# Shaping a minibinder to a truncated hemoglobin

The starting design is an 82-residue, three-helix minibinder against the group 1 truncated hemoglobin of Minwuia thermotolerans. All structures and outcomes here are computed predictions; none comes from an experiment.

Target: MPSMYKRVGGAATVKRIVAEYHEGLSGVPYFSSRFENTDMEELADRHRRFLTWVLDGPAAFDSAEDRRRVAERRLPPEAFDGAMSVLRSVLDRHLGGSADIEHVMRAVQRREPLIVNPDDEDG

Starting design: EEEEEEEEEEEIARELIRAIKRRLKELRKNFASESDEEQQEFIKEIEEDLDEMEEELKKGGASSSSVIAIAIAIIMLILELL

Predicted starting complex, target first:
Amino acid sequence: MPSMYKRVGGAATVKRIVAEYHEGLSGVPYFSSRFENTDMEELADRHRRFLTWVLDGPAAFDSAEDRRRVAERRLPPEAFDGAMSVLRSVLDRHLGGSADIEHVMRAVQRREPLIVNPDDEDG
Amino acid sequence: EEEEEEEEEEEIARELIRAIKRRLKELRKNFASESDEEQQEFIKEIEEDLDEMEEELKKGGASSSSVIAIAIAIIMLILELL
Repeated sequence: MPSMYKRVGGAATVKRIVAEYHEGLSGVPYFSSRFENTDMEELADRHRRFLTWVLDGPAAFDSAEDRRRVAERRLPPEAFDGAMSVLRSVLDRHLGGSADIEHVMRAVQRREPLIVNPDDEDG
Repeated sequence: EEEEEEEEEEEIARELIRAIKRRLKELRKNFASESDEEQQEFIKEIEEDLDEMEEELKKGGASSSSVIAIAIAIIMLILELL
């Protein structure tokens, strides 16, 4: 069987999804401000590599640096809310009408404590 | 027919879930030798959600399109941390 990466449309699909997500996030104040100081080409490349890798495509996402960056991020609640709205929009565009979007958003909401407020912050 | 489309969607959903679980397990193992317990728990909880979704799909309690959407949502959520 072809890899999931090829079944979803390969590089073109991955590029579109990442672009749609970043474009949506640029409409959220927190991310818009963060993007001003971000190499957006490098960010998009990293996200495309991750998505390609997780879909079993021709990419590597196994460097310690790639995974270390995941560990160093935190979001305020309003940024998480904005990201959820963007995520809903992207999913609706690609899966529209046939998916249980409420179930999806509930699963994402359960992850908020790990993304918004890591427990080890006391200061 | 509609039945054939549903069987194809279920197969795609199962393959997507398996691919994501495999990669998340690899990611979690890399954190296991580090002091990144928050990220390990985050990934582990995602793996558990994927297990639940797979079980709901087998029992007919969730549609294939819902399972695919949840899997993609989880991927996009991880992208926020990258």

Binder helix 3 lays a mostly hydrophobic face against target residues including Tyr21, Phe50, Leu87 and Val108. Helix 1 runs past the target's Met4, Arg7 and Trp53, and helix 2 forms salt bridges with its Arg111. Each round edits the best design so far, called the reference.

## Helix 1 and the end of helix 3

Round 1. What does R23M/E56D do? Binder Arg23 packs on the target's Trp53 and Val54, hydrogen-bonds to the Trp53 backbone and forms a salt bridge with its Asp56. Binder Glu56 grazes target His103.

Result: The pair underperforms in silico, with no reliable pose. Losing arginine's polar contacts is a plausible cause, though the edits are not separated.

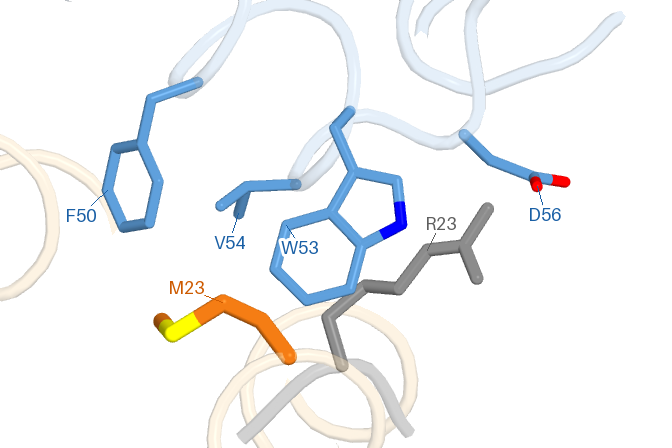
R23M near target Trp53, Val54 and Asp56, with the old side chain gray, the new one orange and target residues blue. Dashes in these pictures mark polar contacts in a single prediction; a bond that most other predictions lack is treated as absent in the text.

Round 2. How does R23M/L77D fare? Besides replacing Arg23, it changes binder Leu77, which rests on target Val108 and Ile115.

Result: It is predicted to destabilize the complex, and its placement is uncertain. A carboxylate among hydrophobic residues may add to any cost at position 23.

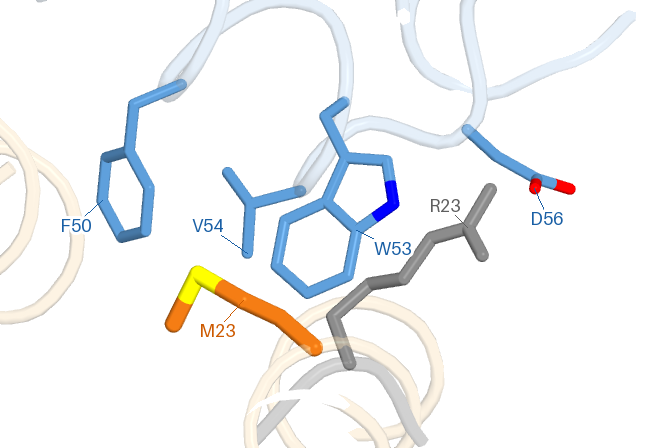
R23M laid onto the earlier design's pose, near target Trp53 and Asp56.

Round 3. What about L77R alone, at the same contact with target Val108 and Ile115?

Result: Arginine underperforms in silico and yields no trustworthy pose. This nonpolar patch probably accommodates charge poorly.

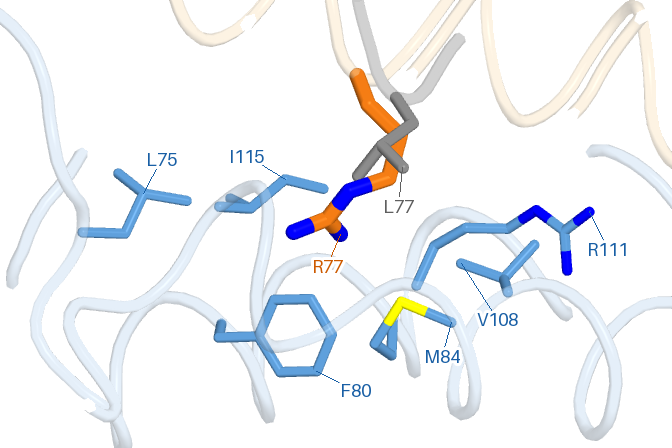
L77R among target Met84, Val108, Arg111 and Ile115.

Round 4. What follows from R23Y/L79P? Arg23 is replaced along with binder Leu79, which packs on target His47 and Phe50 and makes a backbone hydrogen bond to His47.

Result: The edits are predicted to destabilize the complex, leaving no dependable pose. Tyrosine cannot form the salt bridge and proline disrupts helices, so either could be responsible.

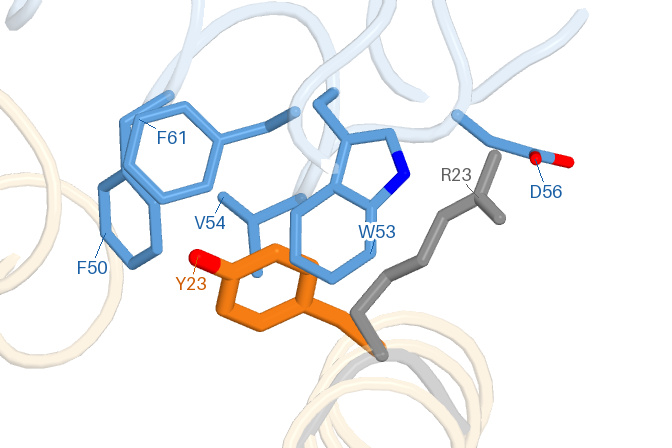
R23Y laid onto the earlier design's pose, beside target Trp53 and Asp56.

Round 5. How does I78Y affect the contact between binder Ile78 and target Phe50?

Result: This variant underperforms in silico and cannot be placed with confidence. The larger, more polar ring may not fit there.

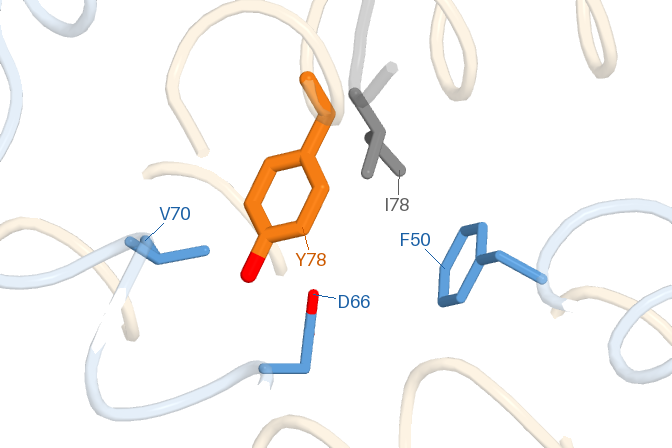
I78Y with target Phe50, Asp66 and Val70.

Round 6. What comes of I12V/L79F? Binder Ile12 touches target Arg7, while Leu79 sits against target His47 and Phe50.

Result: Destabilization is predicted, with no clear binding mode. Phenylalanine might crowd its neighbours, but the shorter valine could also contribute.

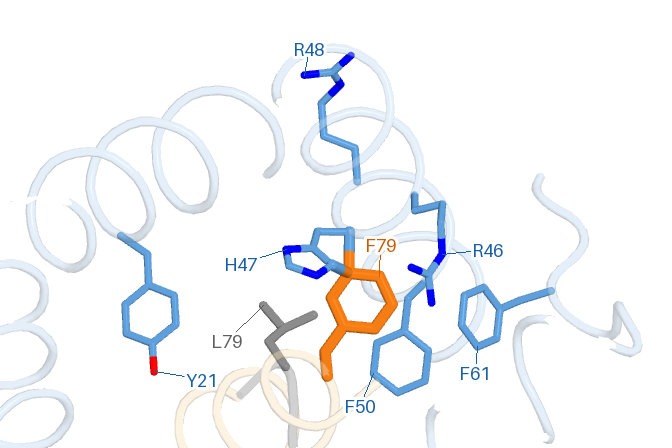
L79F near target Tyr21, His47 and Phe50.

## Helix 3 and its flanking contacts

Round 7. What happens with E80L? Binder Glu80 packs against target Tyr21 and hydrogen-bonds to it.

Result: The edit is predicted to stabilize the complex and becomes the reference. Leu80 contacts the target's Tyr21, Leu25, Phe31, Leu75 and Ala83. Filling this hydrophobic pocket, without burying a charge, likely outweighs the lost hydrogen bond.

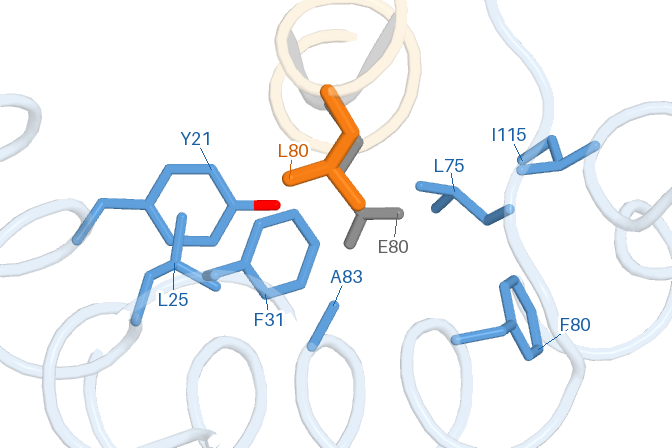
E80L among target Tyr21, Leu25, Phe31, Leu75 and Ala83.

Round 8. What does I20F/L77I change? Binder Ile20 touches target Val54, and Leu77 now meets target Phe80, Leu87, Val108 and Ile115.

Result: Predicted stability is essentially unchanged, so the reference stays. Phe20 still touches Val54, and Ile77 keeps all its partners except Phe80. Both sites appear to tolerate these hydrophobic swaps.

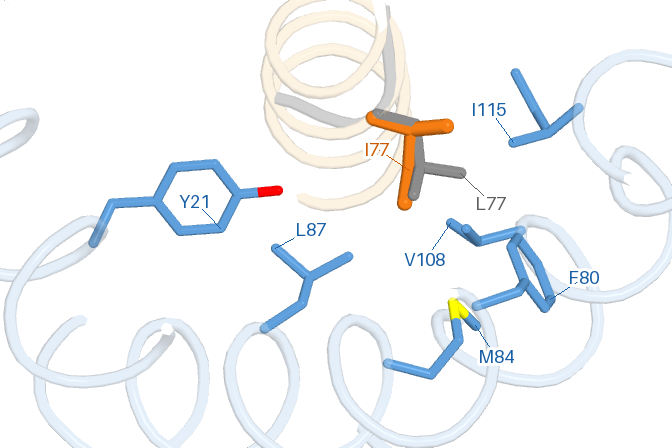
L77I near target Phe80, Leu87, Val108 and Ile115.

Round 9. How does R23N/F31K/D36E/L80V compare? In the binder, Arg23 holds target Trp53 and Asp56, Phe31 lies on target Arg67 and Val70, Asp36 has no steady partner, and Leu80 fills the pocket by target Tyr21.

Result: It underperforms badly in silico, without a credible pose. Several contacts are probably weakened at once, so no single edit can be blamed.

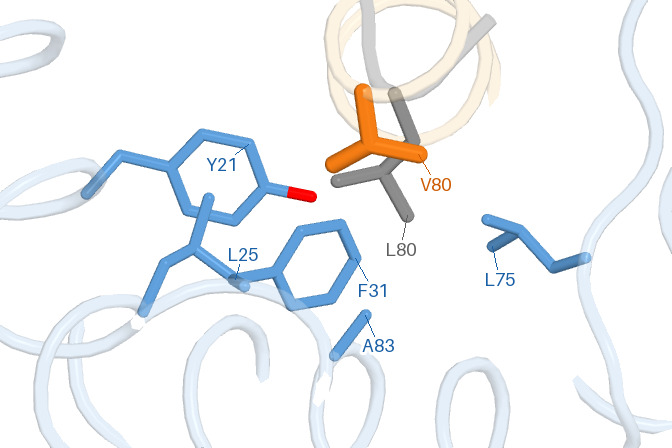
L80V with target Tyr21, Leu25 and Phe31.

Round 10. What is the effect of Q39R/F42N/L79K/L82T? Binder Gln39 touches target Ala71, and Phe42 covers target Leu114 and Ile115. Leu79 meets target His47 and Phe50, while Leu82 packs on target Phe50, Phe61 and Val70.

Result: The set is predicted to destabilize the complex severely, and no firm pose emerges. Making three hydrophobic contact residues polar or charged is the likely cost.

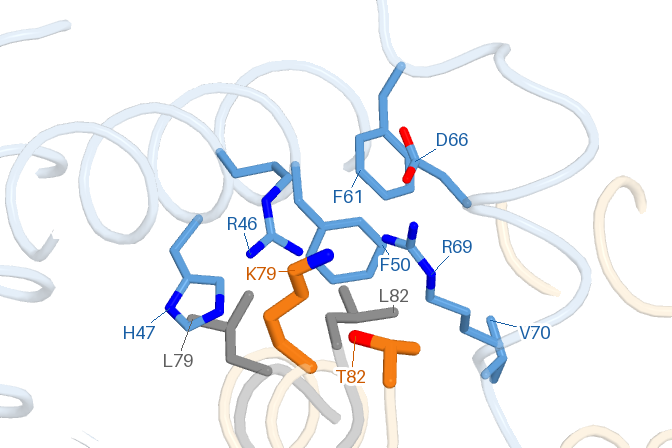
L82T and L79K near target His47, Phe50, Phe61 and Val70.

Round 11. Where does A69F/I70N lead? Binder Ala69 and Ile70 both touch target Val104, and Ile70 also reaches target Ala107.

Result: The pair performs about level with the reference in silico and is not kept. Phe69 packs on target Leu91, His94 and Leu95, while Asn70 retains only Val104. A gain at one position may offset a loss at the other.

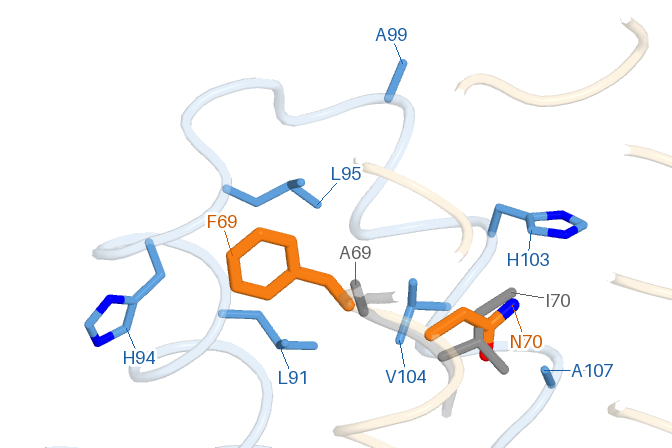
A69F and I70N with target Leu91, His94, Leu95 and Val104.

## The target's N-terminus and the binder's tail

Round 12. What does L16N/N30G bring? Binder Leu16 packs on target Met4, and Asn30 on target Arg67.

Result: This design outperforms the reference in silico and replaces it. Asn16 keeps the Met4 contact and hydrogen-bonds to target Arg7 and the backbone of target Pro2, while Gly30 only brushes Arg67. The new bonds may explain the gain, although neither edit is tested alone.

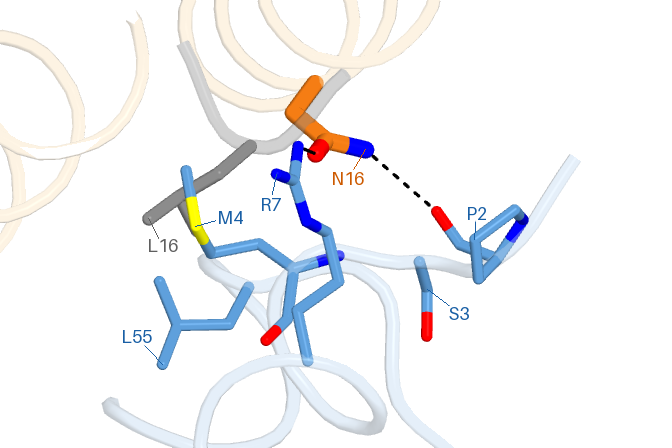
L16N beside target Pro2, Met4 and Arg7.

Round 13. How does R23L/F31A/E34D/L82K turn out? Binder Arg23 engages target Trp53 and Asp56, Phe31 touches target Val70, and Glu34 skims target Arg67. Leu82 packs on target His47, Phe50, Phe61 and Val70.

Result: A large destabilization is predicted, with no convincing pose. Lost polar bonds, reduced packing and a lysine facing aromatic residues could all contribute.

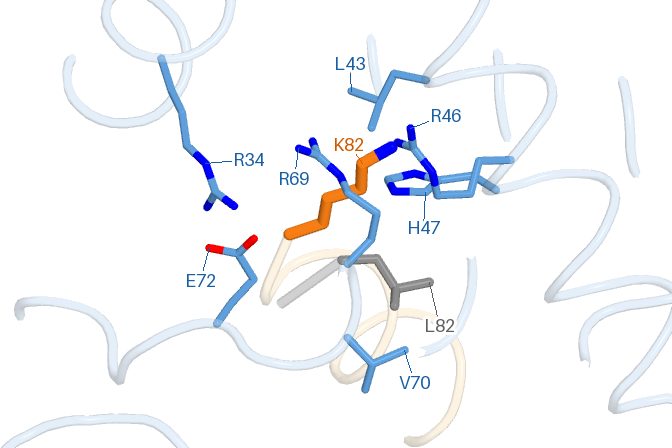
L82K laid onto the earlier design's pose, near target Arg46, His47 and Val70.

Round 14. What results from I68L/A69I/L81F/L82F? Binder Ile68 touches target Met4, and Ala69 just reaches target Leu95, Ala99 and Val104. Leu81 lies on target Arg73, and Leu82 on the patch around target Phe50.

Result: The four edits are predicted to stabilize the complex, and all carry forward. Leu68 keeps Met4, and Ile69 packs on target Leu91 and Val104. Phe81 spreads over target Glu72, Arg73, Leu75 and Ile115. Phe82 contacts target Phe50, Phe61 and Val70, with a backbone hydrogen bond to target Arg46. Fuller packing probably helps, but the credit belongs to the group.

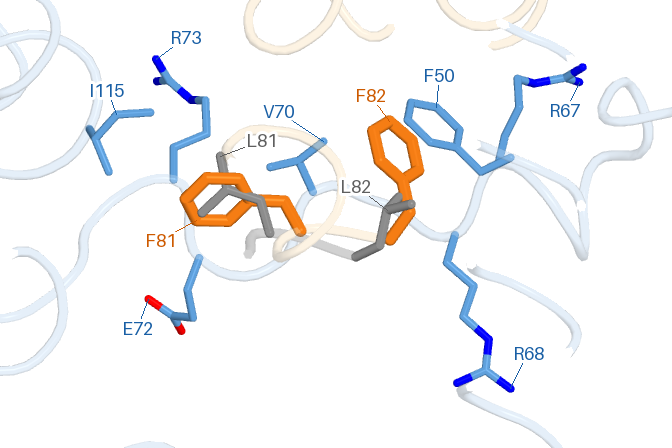
L82F and L81F with target Phe50, Val70, Arg73 and Ile115.

## Hydrophobic contacts along helices 1 and 3

Round 15. What does I70S do where binder Ile70 packs on target Val104 and Ala107?

Result: Serine underperforms in silico, so isoleucine stays. Ser70 makes only glancing contact with target His103 and Val104, suggesting that it is too small to cover this surface. The longer asparagine of round 11 kept Val104 and came with a larger neighbour.

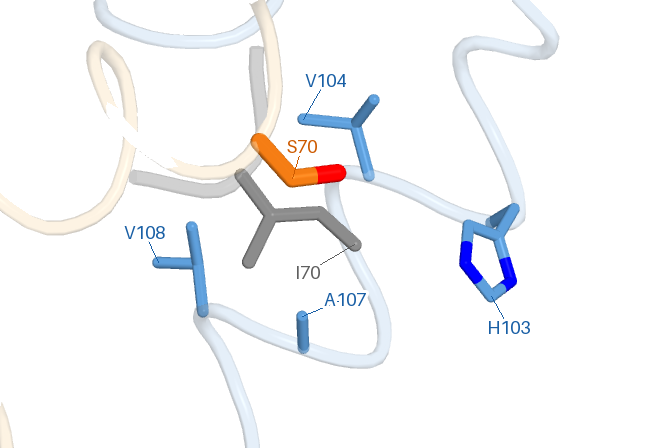
I70S near target His103, Val104 and Ala107.

Round 16. How does I20A/E45Q perform? Binder Ile20 now packs on target Leu55, and Glu45 lightly touches target Leu114.

Result: The pair is predicted to destabilize the complex. Gln45 packs on Leu114, but Ala20 scarcely reaches target Met4 and Val54. Since phenylalanine was tolerated at position 20, lost bulk is a reasonable suspect.

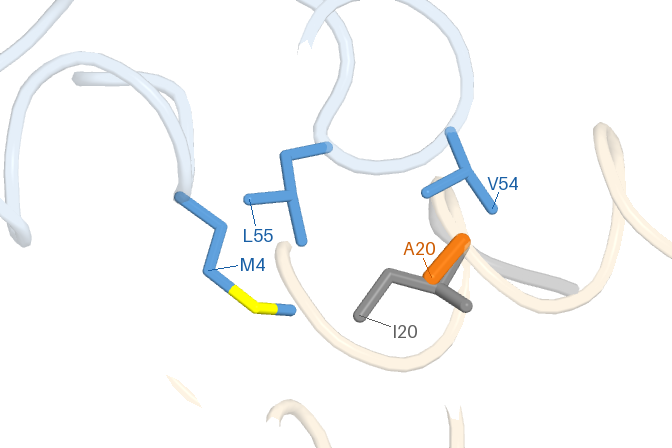
I20A with target Met4, Val54 and Leu55.

Round 17. What does L77R do in this reference, where binder Leu77 packs on target Leu87?

Result: It underperforms by a wide margin in silico. Arg77 contacts target Met84, Val108 and Ile115 and hydrogen-bonds to the Val108 backbone, while binder Ala73, Ile74 and Met76 each lose an interaction. One hydrogen bond probably cannot pay for a charge in hydrophobic surroundings.

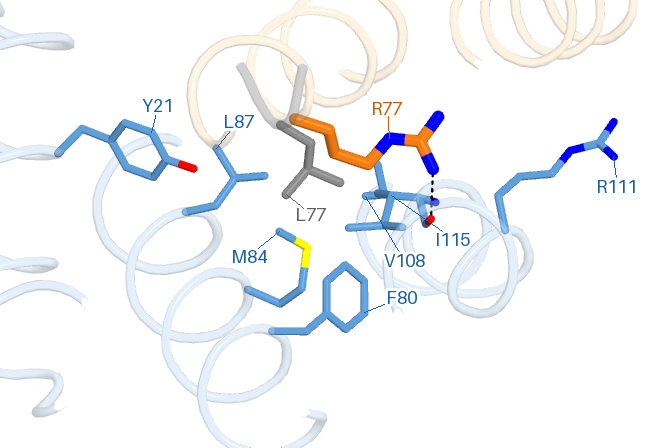
L77R among target Met84, Leu87, Val108 and Ile115.

## The whole interface

The best design comes from round 14 and carries L16N/N30G/I68L/A69I/E80L/L81F/L82F. It far outperforms the starting design in silico, and its interface is predicted with confidence.

Final design: EEEEEEEEEEEIARENIRAIKRRLKELRKGFASESDEEQQEFIKEIEEDLDEMEEELKKGGASSSSVLIIAIAIIMLILLFF

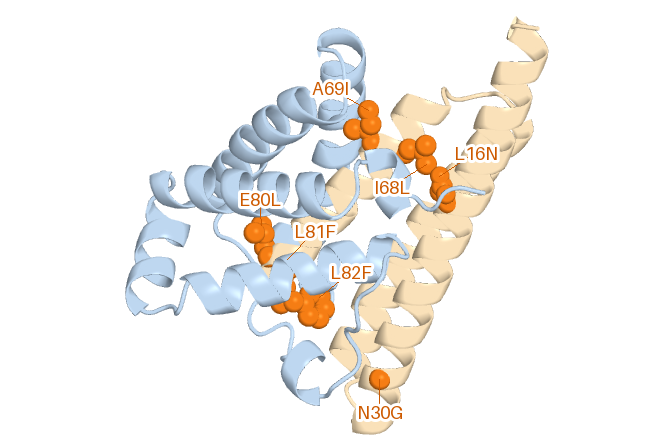
The final complex, with the target pale blue, the binder pale orange and side chains that differ from the start as orange spheres.

The predictions favor a hydrophobic helix 3 as the core of the interface. The clearest preferences are leucine over glutamate at binder position 80, by target Tyr21, and a nonpolar residue such as leucine or isoleucine at 77, by target Leu87. Isoleucine suits positions 70 and 78, and Met76 and Leu79 complete the packing. Isoleucine at 69 and phenylalanines at 81 and 82 are favored as part of a combination.

On helix 1, the predictions favor hydrophobic bulk at position 20 and polar groups that have partners: Asn16 by target Pro2 and Arg7, and Arg23 by target Trp53 and Asp56. Every variant lacking Arg23 or Leu79 fares worse, though each carries other edits too.

The predictions disfavor charge at binder positions 77 and 80, serine at 70, tyrosine at 78, and combinations that make the hydrophobic tail polar.